# Substitutions in a minibinder against a TlpA family disulfide reductase

A phenylalanine on a target loop, nestled among three binder side chains, is the landmark of this site. The target is a TlpA family protein disulfide reductase from Propionibacteriales, possibly a single domain of it, and the binder is a 63-residue minibinder.

Target sequence: MSQRWRCRIALAGAALLTAACTGTGSSASSEPYRFHTRDASVRVDSPQLRKQKAAAGIESCPVTQRTSPATGGSRPGGSLPDVTLPCLGGGPDVNLSGLRGTPLVLNFWSQTCGPCRAESPLFQQVHEAAGNRVRVLGIDWQDPRPAYAIGFADELGLTYPQIADPDGATRAPMRITALPVTVLVDAHGQIVHTEFGAVDSVEELATLIDDQLGVPVATGLR

Starting design: MKVKIEEIEFYEDKTDGKRYAEVYSDLGLFFVEIKSEEDAKKLKKMKENYDEGSDFEELLKLR

The predicted pose of the binder on its target:
């Protein structure tokens, strides 16, 4: 029954059927939450994405090897997990347990996250100021649109490497439950600090890095 | 502290088989495990209270 005919049918002889037209209200019952299965296997590497990444000036992901972590429930101090993630826009896969040798700043974000957009330029400033003393890496987390994620980085001038976690493989082993999150990791791969929420200034971020990792970052800002 | 919930997307994560709400807010993007209908109803009510906002602690208790 079309919307144009609903009034005339209800008047003319749909008295018994008006209950059917209005009786569909049970299907509109207050189920305010429909759970949709999220698609698996978002592809974050393609010829088009590689071209976009290159044009944006985003650095390649580091080459890693799996490091033999403590097994199971013997992981002391919250080490980076044995999780392999693709490089956003192409490049070598990254095994997080292999990120050792240099103190590390991991920034979890998504292109749909407003507070992530606000803070991301501060990480670029640290990347430029710190050189080889600390490594800055982004993790584009549960983001089903890698082209939009590369666009996010390009618009903000982010050049540090970006890892992708479209399936949320880090959710359980790193307890990621919100964005943005900044994870500070020492040169031995031990997580020394996890900061939830956007940082408000490069001075705050630099202070956090120095306090937790012992790496002074000269920002020049007041 | 107040949080303003802008959108909620309910999904089932195929990697762990659990149900979540992806909560878009002015303070961040939150991923809340939905263990019962009560959890979902609380989030929906918080979204309906957008203009005044909701206590941030109430959102954190759901995580």
């Amino acid at each position: 029954m079309s919307q144009r005919w609903r009034c005339r049918i209800a008047l003319a002889g749909a008295a018994l059927l008006t209950a059917a037209c209005t009786g569909t209200g049970s299907s509109a019952s207050s189920e305010p939450y429909r759970f949709h299965t999220r698609d698996a296997s978002v592809r974050v590497d393609s010829p088009q994405l590689r071209k976009q990444k290159a044009a944006a000036g985003i650095e390649s992901c580091p080459v890693t090897q799996r490091t033999s972590p403590a097994t199971g429930g013997s992981r002391p101090g919250g080490s980076l997990p044995d999780v392999t993630l693709p490089c956003l826009g192409g490049g070598p896969d990254v095994n997080l347990s292999g990120l050792r040798g240099t103190p590390l700043v991991l920034n979890f974000w998504s292109q749909t996250c407003g507070p992530c957009r606000a803070e991301s330029p501060l990480f670029q400033q640290v990347h430029e100021a710190a050189g080889n003393r600390v490594r800055v890496l982004g993790i584009d987390w549960q983001d089903p649109r890698p082209a939009y994620a590369i666009g996010f980085a390009d618009e903000l001038g982010l050049t540090y490497p970006q890892i992708a976690d479209p399936d949320g493989a880090t959710r359980a082993p790193m307890r990621i439950t919100a964005l943005p999150v900044t994870v500070l990791v020492d040169a031995h791969g031990q997580i020394v600090h996890t900061e939830f929420g956007a940082v408000d200034s490069v001075e705050e971020l630099a202070t956090l890095i120095d306090d937790q990792l012992g790496v002074p970052v000269a920002t020049g800002l007041r | 502290m107040k949080v303003k919930i802008e959108e909620i997307e309910f999904y089932e994560d195929k990697t762990d088989g659990k149900r979540y709400a992806e909560v878009y807010s002015d303070l961040g993007l939150f991923f809340v495990e939905i263990k019962s209908e009560e959890d979902a109803k609380k989030l929906k009510k918080m979204k309906e209270n957008y203009d005044e906002g909701s206590d941030f602690e109430e959102l954190l208790k759901l995580r």

All structures and binding effects here were computed, not measured.

At the start, binder F10, R19 and I34 surrounded that phenylalanine, target F35. Binder strand 1 made backbone hydrogen bonds with target H36, and strand 3 did likewise with target T177 and L179. Each round built on the running best.

## Round 1: E12->D and F31->I

The predicted call for E12->D with F31->I was reduced binding. Binder E12 had paired with the backbone of target H36, while binder F31 lay against target W141, T177 and L179. The variant could not be placed reliably. Lost aromatic packing was one possible cause, but the substitutions were not separated, and neither was kept.

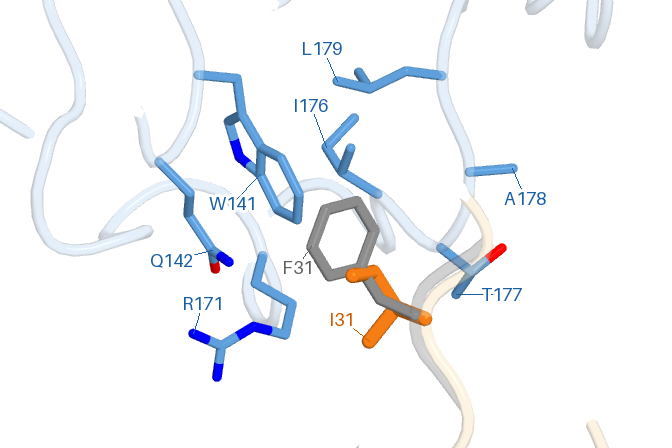
F31->I near target W141, T177 and L179, with the old side chain gray, the new one orange and target residues blue. In every panel, a dashed line is a polar contact in that particular model; the text counts only contacts that most of the models share.

## Round 2: F10->T and E22->K

With F10->T and E22->K, modelled association was disfavored relative to the running best. Binder F10 had rested on target Y33 and F35, and binder E22, on strand 2, had formed a salt bridge with target R38. No dependable pose emerged, so the missing ring and the reversed charge were both suspects. The pair was dropped.

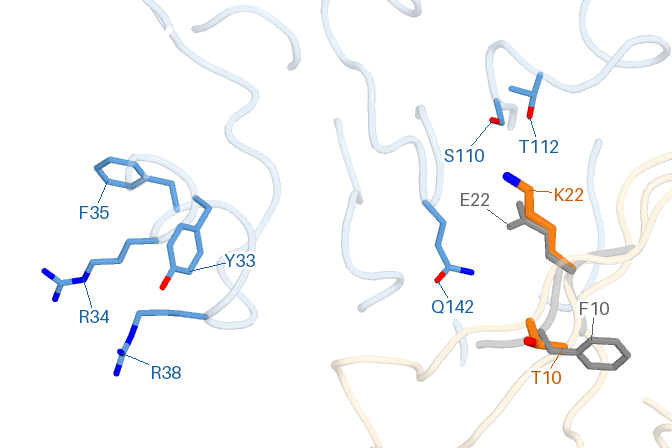
F10->T and E22->K near target Y33, F35 and R38.

## Round 3: E37->P

Introduced into helix 1, E37->P conserved predicted affinity. The glutamate had leaned on target Y33, whereas proline only grazed target E31 and Y33, suggesting that this packing mattered little. The start remained the running best.

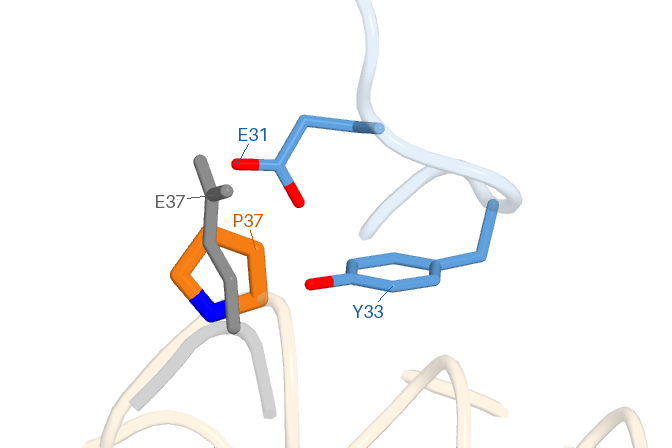
E37->P beside target E31 and Y33.

## Round 4: R63->N

When R63->N went into the binder, predicted affinity rose sharply. This C-terminal loop residue hydrogen-bonded to target T177 both before and after, so the contacts did not explain the gain. A shorter, neutral side chain may simply have been easier to accommodate. This variant became the running best.

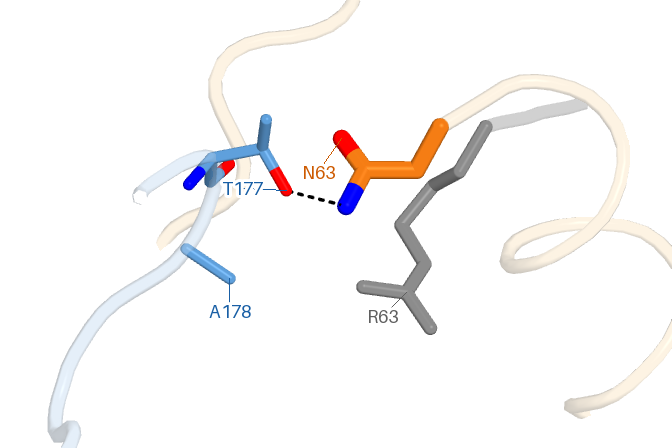
R63->N beside target T177 and A178.

## Round 5: D26->N and E37->P

For D26->N with E37->P, the prediction was essentially unchanged binding. Binder loop residue 26 skimmed target P115 whether charged or neutral, and binder position 37 lost only a faint touch on target P32. Both looked peripheral, and neither substitution was kept.

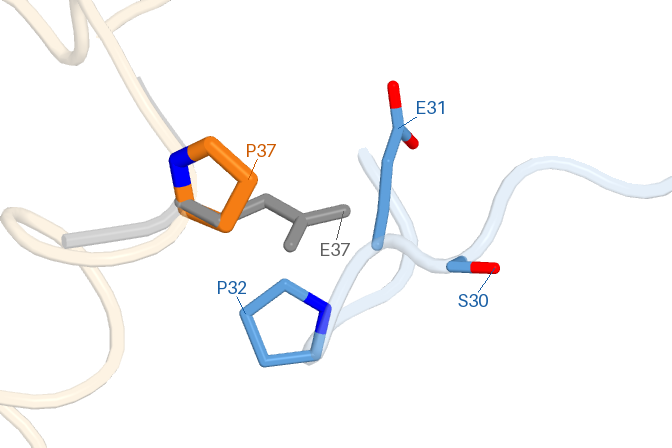
E37->P near target S30, E31 and P32.

## Round 6: R19->I and E37->P

For the binder carrying R19->I and E37->P, computed association was on par with the running best. On strand 2, isoleucine covered target F35 as arginine had, suggesting that a hydrocarbon surface sufficed. The proline made no lasting contact.

Elsewhere, binder I8, F10 and Y11 gained contacts with target Y33, R34 and Q142, respectively, while binder I34 and A40 left target F35 and Y33. The running best stood.

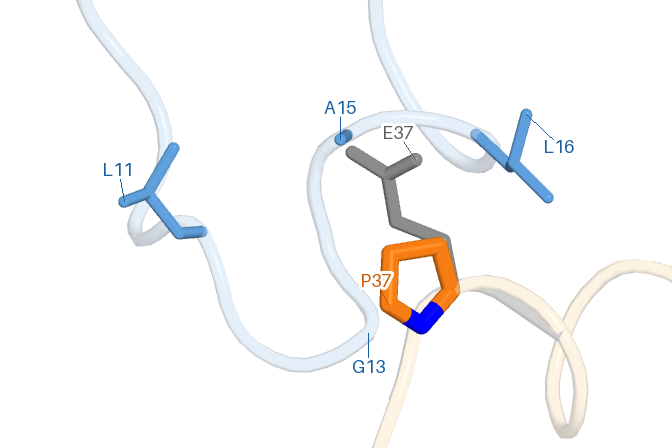
E37->P, with the old binder overlaid on the new pose, near target L11, G13, A15 and L16.

## Round 7: F31->L and K41->Y

Together, F31->L and K41->Y preserved predicted affinity. Leucine retained packing against target W141 and T177 and the backbone bond to T177. It lost target Q142 and L179, and traded a hydrogen bond to target R171 for packing. In helix 1, tyrosine gave up the backbone hydrogen bond between binder K41 and target Y33.

New contacts, including a salt bridge from binder D16 to target R171, may have compensated. A ring at binder position 31 thus seemed dispensable here, though the pair was not carried forward.

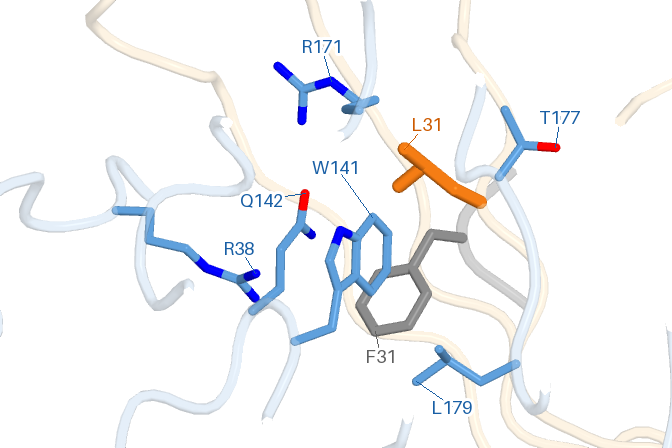
F31->L among target W141, R171, T177 and L179.

## Round 8: F10->M and R19->M

With F10->M and R19->M in place, predicted affinity fell. Binder M10 still met target Y33, F35 and H36, and binder M19 still touched target F35, so no lost contact accounted for the drop. Since position 19 had tolerated isoleucine, the likelier cause was a flexible methionine replacing the F10 ring against two target aromatics. That remained an inference, and both substitutions were discarded.

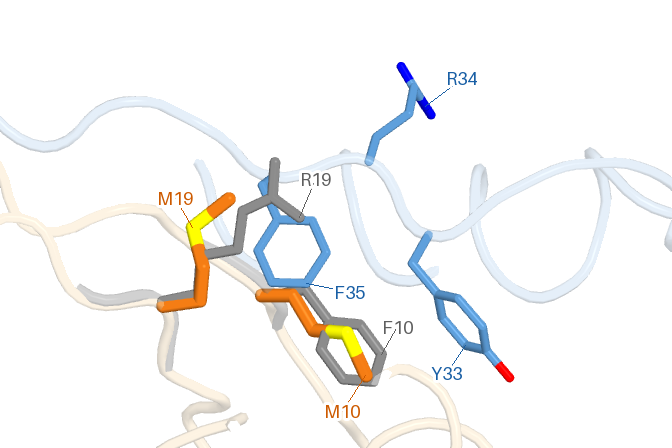
F10->M and R19->M near target Y33, R34 and F35, with the old binder overlaid on the new pose.

## Round 9: Y11->W and L29->F

The predicted call for Y11->W with L29->F was greatly reduced binding. Binder Y11 had lain against target R38, while binder L29, on strand 3, fitted against target C113 and L179. The variant had no trustworthy pose. Either larger side chain could have crowded a strand that paired with the target backbone, and neither was retained.

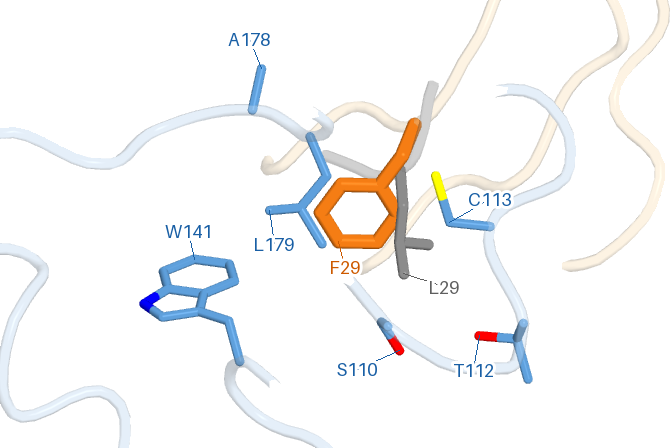
L29->F near target C113, W141 and L179.

## Round 10: Y20->R and K47->H

With Y20->R and K47->H, modelled association was favored over the running best. On strand 2, arginine lay against target R171 as tyrosine had, despite their like charges. Binder position 47, in helix 1, made no stable contact either way, and binder E22 gained packing against target R38.

Arginines can stack, particularly with acidic residues nearby, but neither substitution could be credited alone. Both entered the running best.

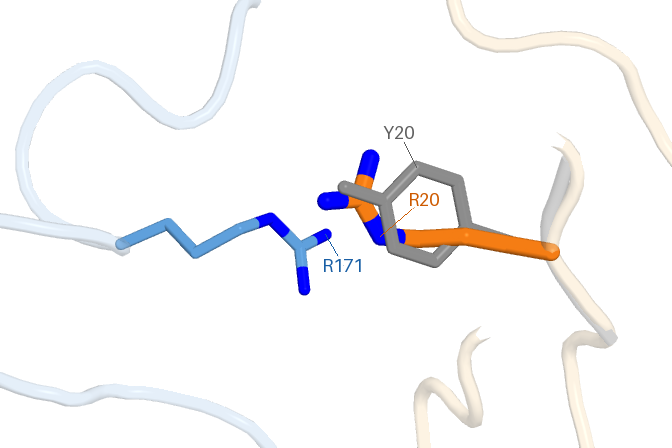
Y20->R beside target R171, with the old binder overlaid on the new pose.

## Round 11: L27->P

Introduced into a binder loop, L27->P compromised predicted affinity. Leucine had brushed target P115 and F196, while proline made glancing contacts with target P115, L179, P180, G197 and A198. Binder Y24 gained a hydrogen bond to target T112. Proline may have strained the turn into strand 3, and leucine stayed.

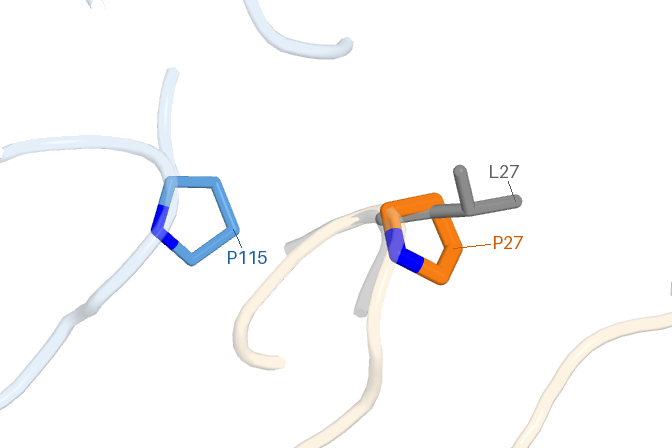
L27->P beside target P115.

## Round 12: Y11->F and E12->F

When Y11->F and E12->F went into strand 1, computed affinity fell. Binder F11 still rested on target R38 but, lacking the hydroxyl, lost the hydrogen bond to target Q142. Binder F12 kept its backbone bond to target H36 and added packing against target F35, while binder E22 stopped packing against target R38. The losses may have outweighed the new contact, and the pair was set aside.

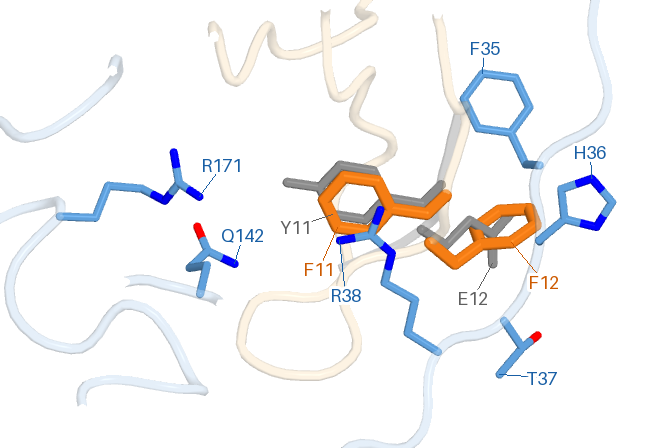
Y11->F and E12->F near target F35, H36, R38 and Q142.

## Round 13: K14->W and K44->M

K14->W with K44->M was predicted to do little to binding. In a binder loop, tryptophan exchanged lysine's contact with target T37 for packing against target A40, S41 and D167 and a hydrogen bond to the backbone of target D39. In helix 1, methionine kept target P32 and added target Y33. The extra contacts brought no evident benefit, so both lysines remained.

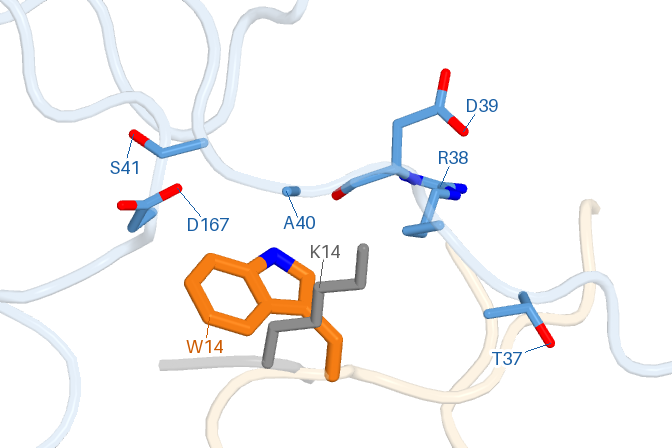
K14->W near target T37, D39, A40, S41 and D167.

## Round 14: R19->K

For the binder carrying R19->K, predicted association matched the running best. Lysine lay against target F35 just as arginine had, consistent with the aliphatic stem doing the work. Arginine was retained.

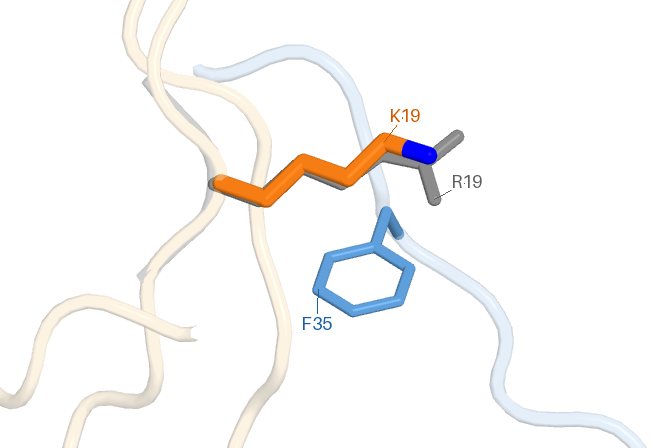
R19->K beside target F35.

## Round 15: E22->R and L29->I

Introduced together, E22->R and L29->I improved predicted affinity. Binder position 22 gave up its salt bridge and packing with target R38 and hydrogen-bonded to target Q142, though it now placed a like charge near R38. Isoleucine preserved leucine's packing against target C113 and L179 and its backbone bond.

Binder T15 and D16 gained polar contacts with target R171, and binder F31 reached target A178, while binder Y11, T15 and Y24 lost packing. The interface may have settled into a better fit, but the individual contributions were unresolved. Both substitutions were kept.

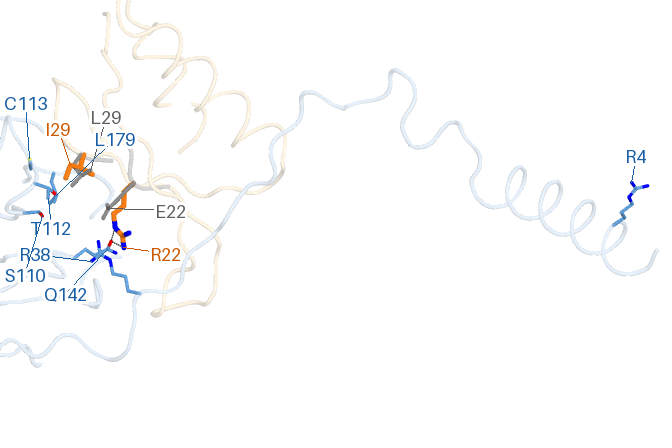
E22->R and L29->I near target R38, C113, Q142 and L179.

## The overall best: Y20->R, E22->R, L29->I, K47->H and R63->N

The round 15 design ranked highest, with a confidently modelled interface and far better predicted binding than the start.

Final design: MKVKIEEIEFYEDKTDGKRRARVYSDLGIFFVEIKSEEDAKKLKKMHENYDEGSDFEELLKLN

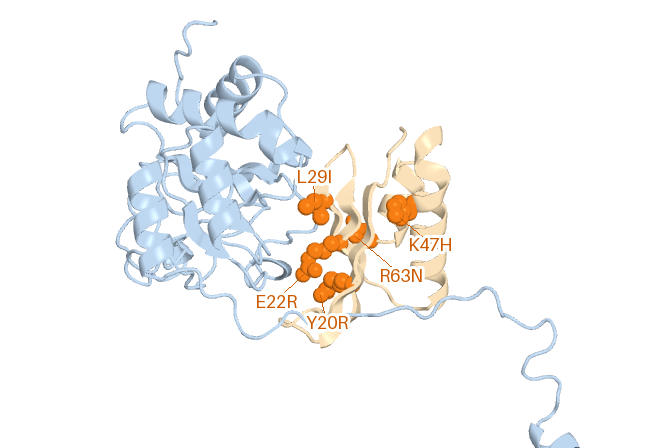
The final complex, with the target pale blue, the binder pale orange and side chains that differ from the start as orange spheres.

## What this target wants

The predictions favored two backbone anchors: binder positions 10 and 12 against target H36, and binder positions 29 and 31 against target L179 and T177. Around these, they favored phenylalanine at binder position 10, leucine or isoleucine at 29, and phenylalanine or leucine at 31. Binder position 19 accepted arginine, lysine or isoleucine against target F35.

Asparagine at binder position 63 gave the only predicted gain traceable to one substitution. The best design also set binder D13 and D16 against target R171 and carried arginines at 20 and 22, so nearby like charges were no reason to reject a design.

The predictions argued against proline at binder position 27. Less certainly, because the substitutions came in pairs, they disfavored losing the ring at 10, replacing Y11 or E12, a bulky aromatic at 29, and isoleucine at 31.